# Fitting a Nanobody to the Surface of SsgA

A tryptophan in a short helix was the landmark of this site on SsgA, a Streptomyces sporulation and cell division protein. Around it lay nonpolar side chains and loops bearing acidic residues. Every structure and outcome described here was computed, and no affinity was measured.

Target sequence: MSPVTLEQPTGARLIADDDQELAVTVTLRYSSGDPFAVQLLFPAWISLDGKKVTWTFARALLEEGLDTPAGMGNVHIRPYGPAHTAVEFHSAEGMAMIRFDSVALHHFLRRTYRVTEPGREALGPSLDRGLASLLDGA

Starting nanobody sequence: EVQLVESGGGLVQPGGSLTLSCAASGSSISGYAMAWYRQAPGKKRELVAGINTAGQAPYADSVKGRFTISRDNAKNSVYLQMNSLRAEDTAVYYCAVWNLLTTRSSHWGQGTLVTVSS

A model of the two together, with the target as the first chain:
């Protein structure tokens, strides 16, 4: 069975020093083929050489970060005022911060939960398909 | 070490156009992202446009659709084409080396004044 993939183009702000910001459309992506993770896909201009930038992190981190500051490795997520959420990416070259509307992130998470329920990620579509085949073949 | 000199500013009427130039010396800009900023009297400096080494360019909301940043690595130069100018575009315009990850800038020029007035 082929993985189910969700994409949600989402308006956000890249936040710089001195309160400067740039509008950025970030595509939120989730696939049943990688059910523990979510991806943020950025426009090519964000990289120095125009190569695609994709940030991948745990879905559970996104859920936690919407309510309370949470971090895992290079990715930190936290509430940012009453209506926004900051996603920070740390590297040797510095830190980038993207501000999202929290409602958009909540909406995305709910869509991902319809594809793969929290706590059922380890079952996977290939396991479910295998079980269905076994039951039908009797 | 790169040194940047802006030019092309002047007095222009609303609705008019100007092209700003940023001539770099001391080092090639070909490996750097570059940006234009502006600062109106009594205001913070704001990002206007950036451009990466592949020529891809984000813009501030206030100038999108009216301004175009470009680069010519052979001439070691960056340009800002400003169309449909408005009074609120009045500012000193600065060119800088731009760090995309932090949206920080360095190696500022002295700036060039653009005045939009009837």
């Amino acid at each position: 069975m082929s993985p189910v993939t969700l994409e949600q183009p989402t308006g956000a702000r890249l936040i710089a020093d001195d309160d400067q910001e740039l509008a950025v459309t970030v595509t939120l992506r989730y696939s049943s083929g990688d059910p523990f993770a979510v991806q943020l896909l950025f426009p090519a201009w964000i990289s120095l050489d125009g190569k695609k930038v994709t940030w991948t992190f745990a879905r559970a981190l996104l859920e936690e970060g919407l309510d309370t500051p949470a971090g895992m490795g290079n990715v930190h997520i936290r509430p940012y005022g009453p209506a926004h959420t900051a996603v920070e990416f740390h590297s040797a070259e510095g830190m980038a911060m993207i501000r999202f509307d929290s409602v958009a992130l909540h909406h995305f998470l709910r869509r991902t939960y319809r594809v793969t329920e929290p706590g059922r990620e380890a079952l996977g579509p290939s396991l479910d398909r295998g079980l269905a085949s076994l039951l039908d073949g009797a | 070490e790169v040194q940047l000199v802006e030019s092309g500013g002047g007095l222009v009427q609303p609705g008019g156009s100007l092209t700003l130039s940023c001539a770099a010396s001391g080092s090639s800009i070909s490996g750097y992202a570059m940006a234009w900023y502006r600062q109106a009297p009594g205001k913070k400096r704001e990002l206007v446009a950036g451009i990466n080494t592949a020529g891809q360019a984000p813009y501030a909301d206030s100038v999108k659709g009216r301004f175009t940043i470009s680069r010519d690595n052979a001439k070691n130069s960056v340009y800002l084409q400003m169309n449909s100018l408005r009074a609120e575009d009045t500012a000193v315009y600065y060119c800088a080396v731009w760090n995309l990850l932090t949206t920080r800038s360095s190696h500022w020029g002295q700036g060039t004044l653009v005045t939009v007035s009837s």

Numbering runs sequentially along each chain and follows no antibody scheme. The starting binder engaged the target with two of its three complementarity-determining regions (CDRs). CDR2 lay against the target's Ala44, Trp45, Ser47 and Leu48, while CDR3 reached from this segment to the nearby strands. The binder's framework added salt bridges to target Arg13 and Asp19 and backbone hydrogen bonds to target Gln20. Each trial made one swap in the template, the best design up to that point.

Trial 1. The swap of leucine 100 to aspartate, in CDR3, scored far below the template. Leu100 had rested against the target's Ile46, Ser47 and Leu48, but the variant could not be placed reliably. A carboxylate is costly to remove from water, and this largely nonpolar patch probably offered little in return.

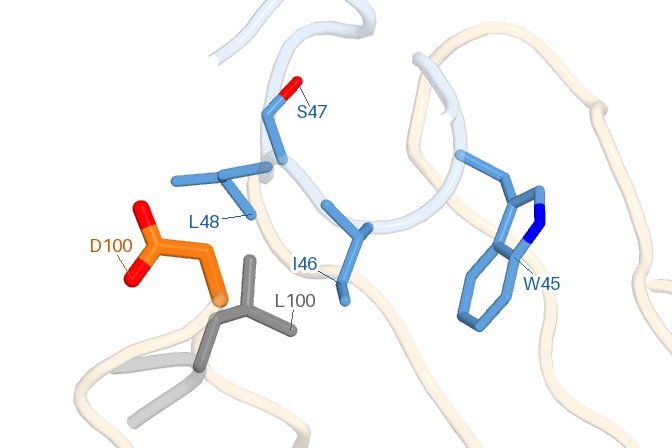
Leucine 100 (gray) to aspartate (orange), with target Trp45, Ile46, Ser47 and Leu48 in blue. The close-ups each come from a single predicted structure, whose polar contacts are dashed; some don't hold up in repeat predictions, and the text doesn't count them.

Trial 2. Changing tryptophan 98 to glutamine, also in CDR3, made the predicted affinity much lower. The indole ring had covered target Leu22, and without it no dependable binding arrangement emerged. A flexible, polar amide was presumably a poor substitute for that broad, flat surface.

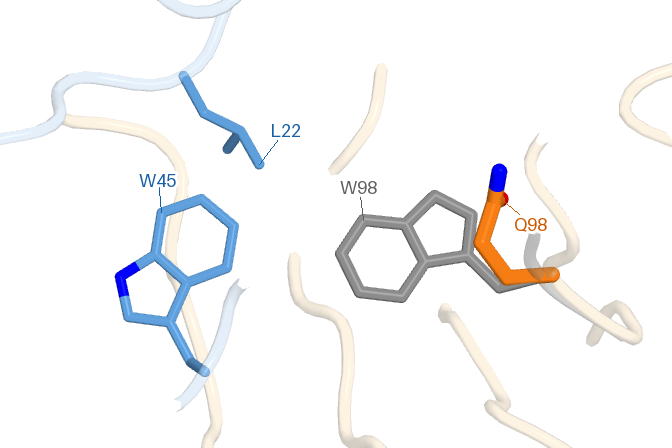
Tryptophan 98 to glutamine, superimposed on the template's pose, with target Leu22 and Trp45.

Trial 3. In CDR2, alanine 57 to tyrosine greatly underperformed the template in silico. Ala57 had made no consistent contact with the target, and the variant's position was uncertain, so the contacts gave no explanation. A bulky ring may have disturbed the binder's adjacent Gln56 and Pro58, both of which touched target Trp45.

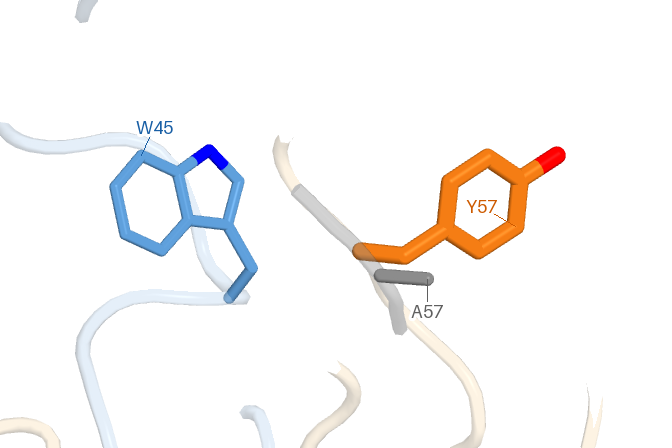
Alanine 57 to tyrosine, near target Trp45.

Trial 4. A smaller swap at the same position, alanine 57 to threonine, also scored far below the template. Again the model found no convincing fit. Since a modest branched side chain fared as poorly as a ring, this position probably needed a very small residue to preserve the local shape of the binder.

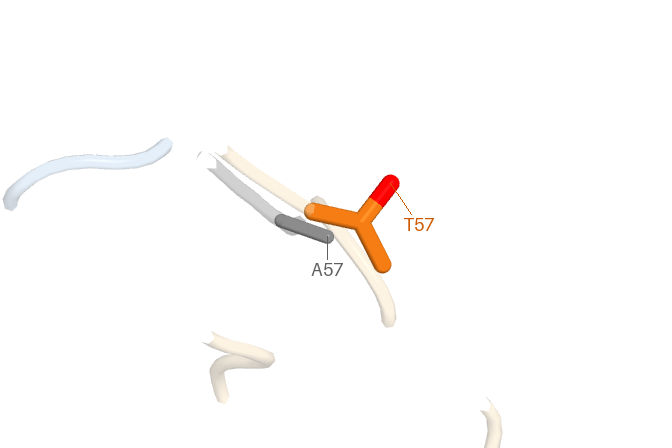
Alanine 57 to threonine, with no target residue near enough to be drawn.

Trial 5. With proline 58 to glycine, in CDR2, predicted affinity was far lower. Pro58 had bridged the target's Leu22 and Trp45, whereas the glycine variant had no well-defined placement. The swap removed a nonpolar ring and loosened the backbone, and either change could have contributed.

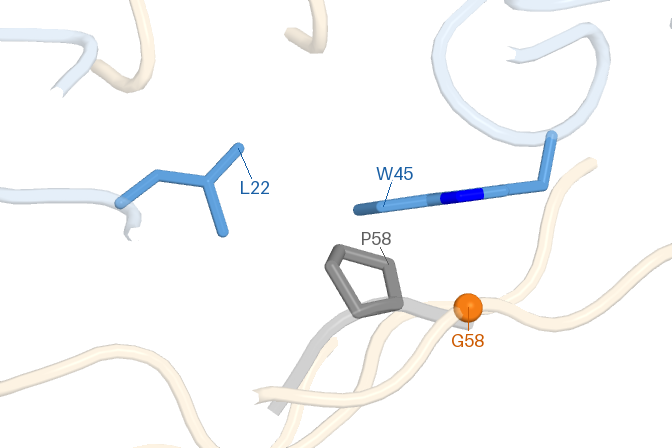
Proline 58 to glycine, beside target Leu22 and Trp45.

Trial 6. The swap of glutamine 56 to asparagine, in CDR2, outperformed the template in silico. Shorter by one methylene group, Asn56 kept the contacts with target Ala44 and Trp45. Nearby, the binder's Asn52 gained a hydrogen bond to the backbone of target Ala44, suggesting that the loop had settled more favorably against the helix. Asn56 was carried forward.

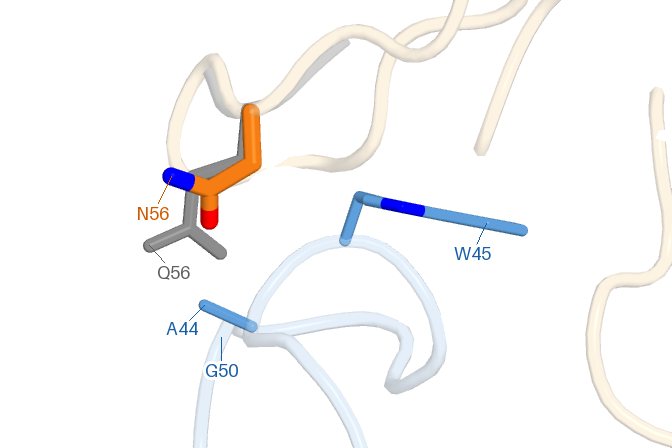
Glutamine 56 to asparagine, with target Ala44, Trp45 and Gly50.

Trial 7. Changing asparagine 52 to threonine, in the same loop, gave a design that scored far below the new template. Asn52 had hydrogen-bonded to the target backbone at Ala44 and Ser47 while leaning on Leu48, and the variant yielded no trustworthy complex. Although threonine is also polar, its hydroxyl probably lacked the reach and geometry of the amide.

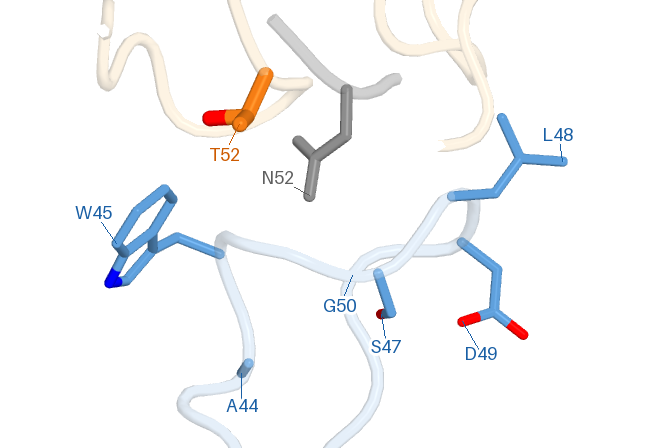
Asparagine 52 to threonine, among target residues including Ala44, Ser47 and Leu48.

Trial 8. Proline 58 to glutamate underperformed in silico by a wide margin. The packing against target Leu22 and Trp45 gave way to an uncertain arrangement. Unlike glycine, glutamate supplied bulk, but its charge was probably unwelcome between two hydrophobic side chains.

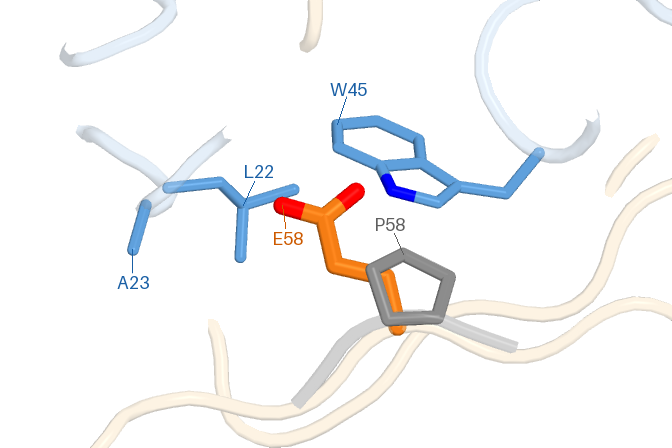
Proline 58 to glutamate, overlaid on the template's pose, with target Leu22, Ala23 and Trp45.

Trial 9. With leucine 100 to proline, in CDR3, predicted affinity was higher. In the current template Leu100 had touched target Trp45, Ile46 and Ser47, and proline retained the first two. The binder's Leu101 newly reached target Ala96, while its Trp98 lost contact with target Leu22. Unlike aspartate, proline kept the position nonpolar, and its ring may have held the loop in a suitable shape. Pro100 joined Asn56 in the template.

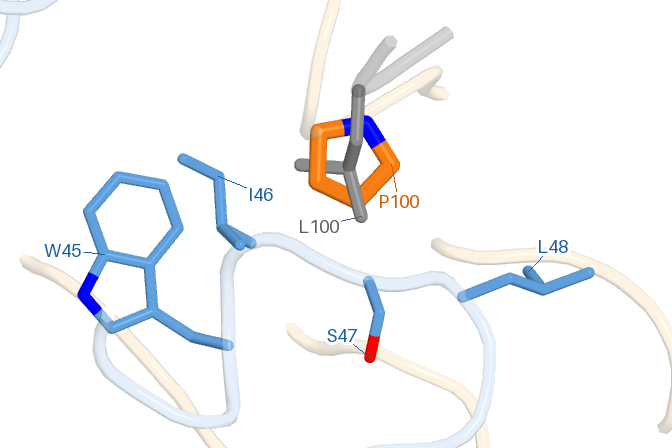
Leucine 100 to proline, alongside target Trp45, Ile46, Ser47 and Leu48.

Trial 10. In CDR1, alanine 33 to aspartate scored far below the template. Ala33 had only grazed target Leu48, yet the variant could not be positioned with any certainty. A larger, charged group probably fitted poorly beside that leucine, so even a light contact could limit the choice of side chain.

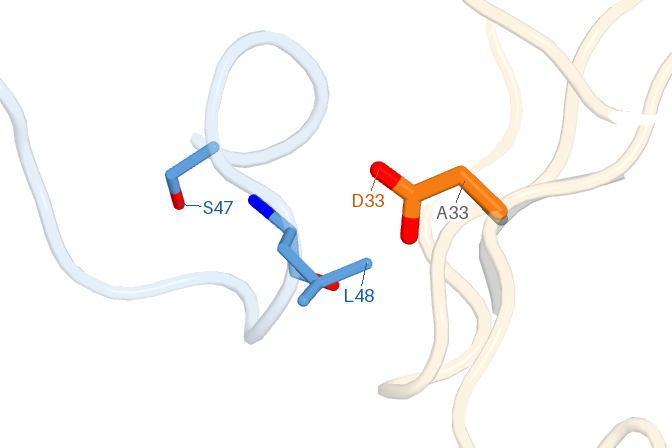
Alanine 33 to aspartate, superimposed on the template's pose, with target Ser47 and Leu48.

Trial 11. Changing proline 58 to isoleucine left predicted affinity about the same. Isoleucine still met target Trp45 but no longer Leu22, and the backbone hydrogen bond from binder Arg45 to target Gln20 disappeared. Proline's rigidity thus seemed dispensable when another compact, nonpolar residue took its place. The template kept Pro58.

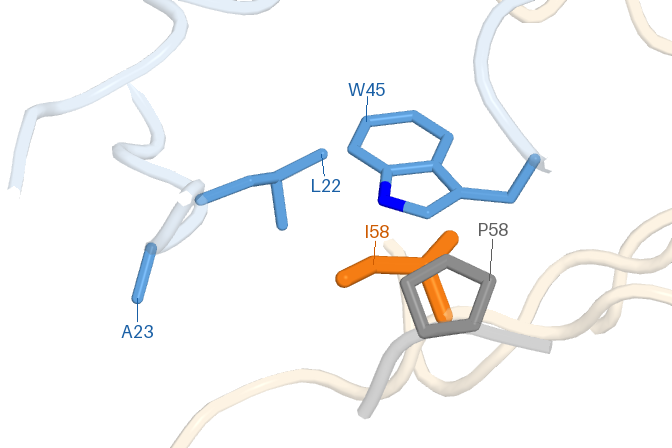
Proline 58 to isoleucine, with target Leu22, Ala23 and Trp45.

Trial 12. The swap of tryptophan 98 to phenylalanine greatly underperformed in silico. Trp98 by then lay against target Trp45, whereas the smaller ring merely brushed target Leu22. The binder also lost the contact of Pro58 with target Leu22 and the salt bridge from Asp61 to target Arg13. Aromatic character alone was apparently insufficient, and the full indole may have supported the surrounding interface.

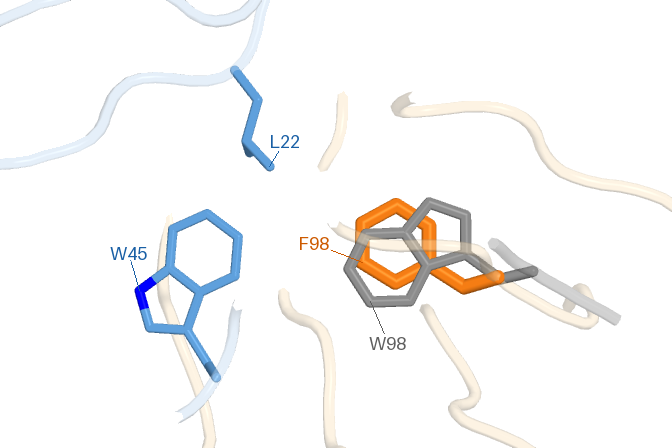
Tryptophan 98 to phenylalanine, near target Leu22 and Trp45.

Trial 13. Tryptophan 98 to leucine likewise gave a much lower predicted affinity. With the indole gone from beside target Trp45, no credible fit was found. Polar, aromatic and aliphatic replacements had now all fared poorly, pointing to a need for tryptophan's particular size and shape.

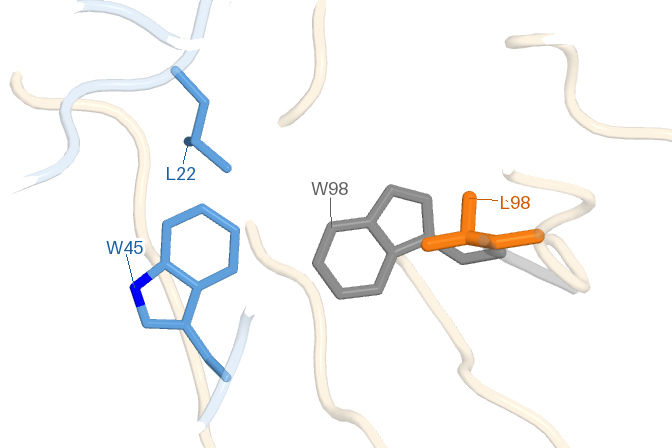
Tryptophan 98 to leucine, overlaid on the template's pose, with target Leu22 and Trp45.

Trial 14. Back in CDR2, asparagine 56 to tyrosine scored about level with the template. The ring preserved the contacts with target Ala44 and Trp45 and extended to Gly50, without evident benefit. Tolerance of so large a residue suggested that small size alone had not explained asparagine's advantage over glutamine. Asn56 stayed.

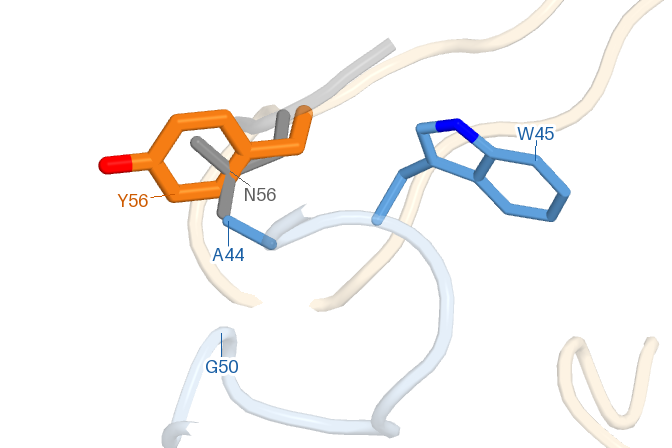
Asparagine 56 to tyrosine, with target Ala44, Trp45 and Gly50.

Trial 15. With proline 58 to tyrosine, predicted affinity was lower, though the drop was smaller than with glycine or glutamate. Both residues touched target Leu22 and Trp45, so the contacts did not account for the difference. The long phenolic side chain may have fitted less comfortably than proline or isoleucine.

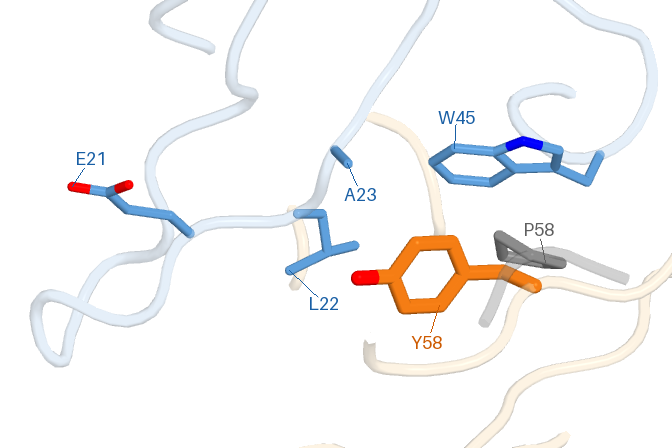
Proline 58 to tyrosine, beside target Glu21, Leu22, Ala23 and Trp45.

Trial 16. In CDR3, leucine 101 to phenylalanine scored above the template. Leucine had touched only target Ala96, while phenylalanine nestled among Ile46, Trp55, Phe89 and Ala96 and formed a main-chain hydrogen bond with the backbone of Ile46. In the framework, binder Lys44 gained a contact with target Asp18. The ring appeared to fill a hydrophobic pocket that leucine had left largely unused. Phe101 entered the template.

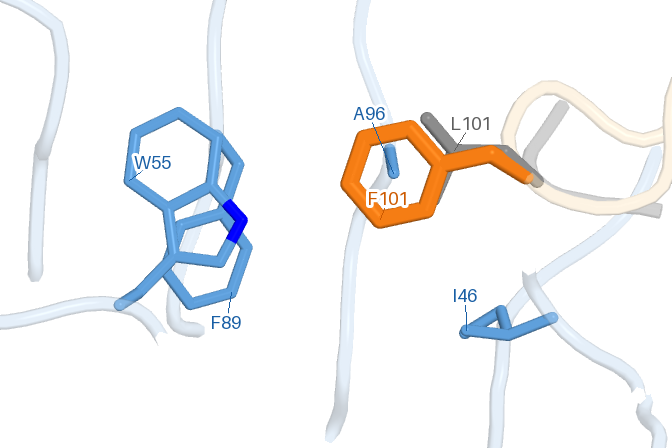
Leucine 101 to phenylalanine, with target Ile46, Trp55, Phe89 and Ala96.

Trial 17. Glycine 31 to alanine, in CDR1, roughly matched the template in silico. Both residues made only glancing contact with target Leu48, so the added methyl group seemed neither to fill useful space nor to obstruct anything. Gly31 was retained.

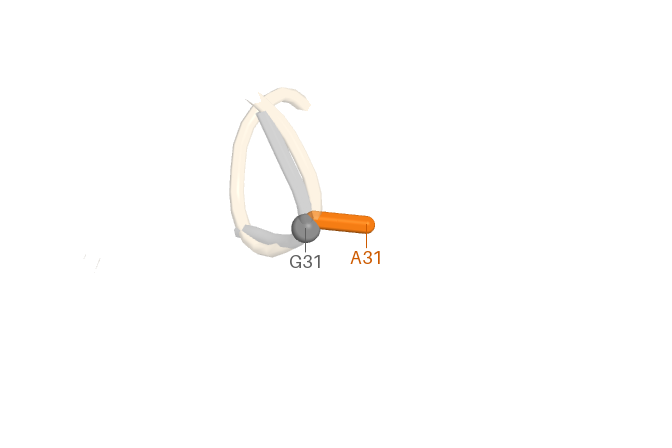
Glycine 31 to alanine, with no target residue close enough to appear.

The best design combined glutamine 56 to asparagine, leucine 100 to proline and leucine 101 to phenylalanine. It scored far above the starting nanobody, and its interface was predicted with confidence.

Final nanobody sequence: EVQLVESGGGLVQPGGSLTLSCAASGSSISGYAMAWYRQAPGKKRELVAGINTAGNAPYADSVKGRFTISRDNAKNSVYLQMNSLRAEDTAVYYCAVWNPFTTRSSHWGQGTLVTVSS

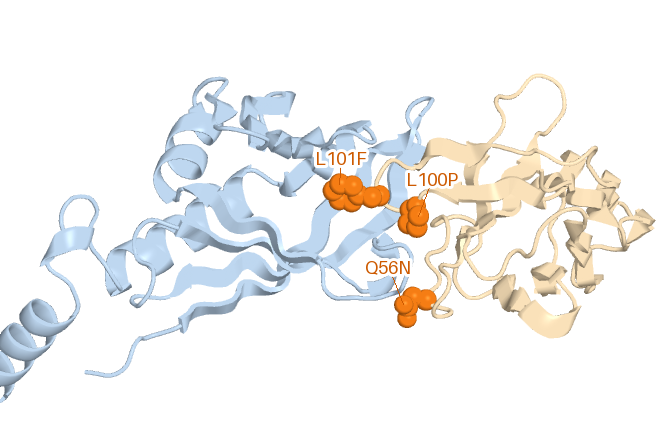
The final complex, with SsgA in pale blue, the nanobody in pale orange and the side chains changed from the start as orange spheres.

The predictions favored a binder that enclosed the target's Ala44 to Leu48 segment between CDR2 and CDR3. In CDR3, they favored tryptophan at position 98 against target Trp45, proline at 100 against target Ile46, and phenylalanine at 101 reaching target Trp55 and Phe89. In CDR2, they favored asparagine at 52 for hydrogen bonds to the target backbone, asparagine or tyrosine at 56, and a compact nonpolar residue, proline or isoleucine, at 58 against target Trp45.

Other binder positions supported the final interface but were never varied. These included Thr53, hydrogen-bonded to target Leu48; Leu47, against target Gln20 and Leu22; Asp61, paired with target Arg13; and Thr103, resting on target Leu14 and Ala16.

The predictions disfavored acidic side chains at binder positions 33, 58 and 100, all beside nonpolar parts of the target. They also weighed against shrinking Trp98, exchanging Asn52 for threonine, placing glycine or tyrosine at 58, and enlarging Ala57, even though that alanine made no lasting contact of its own.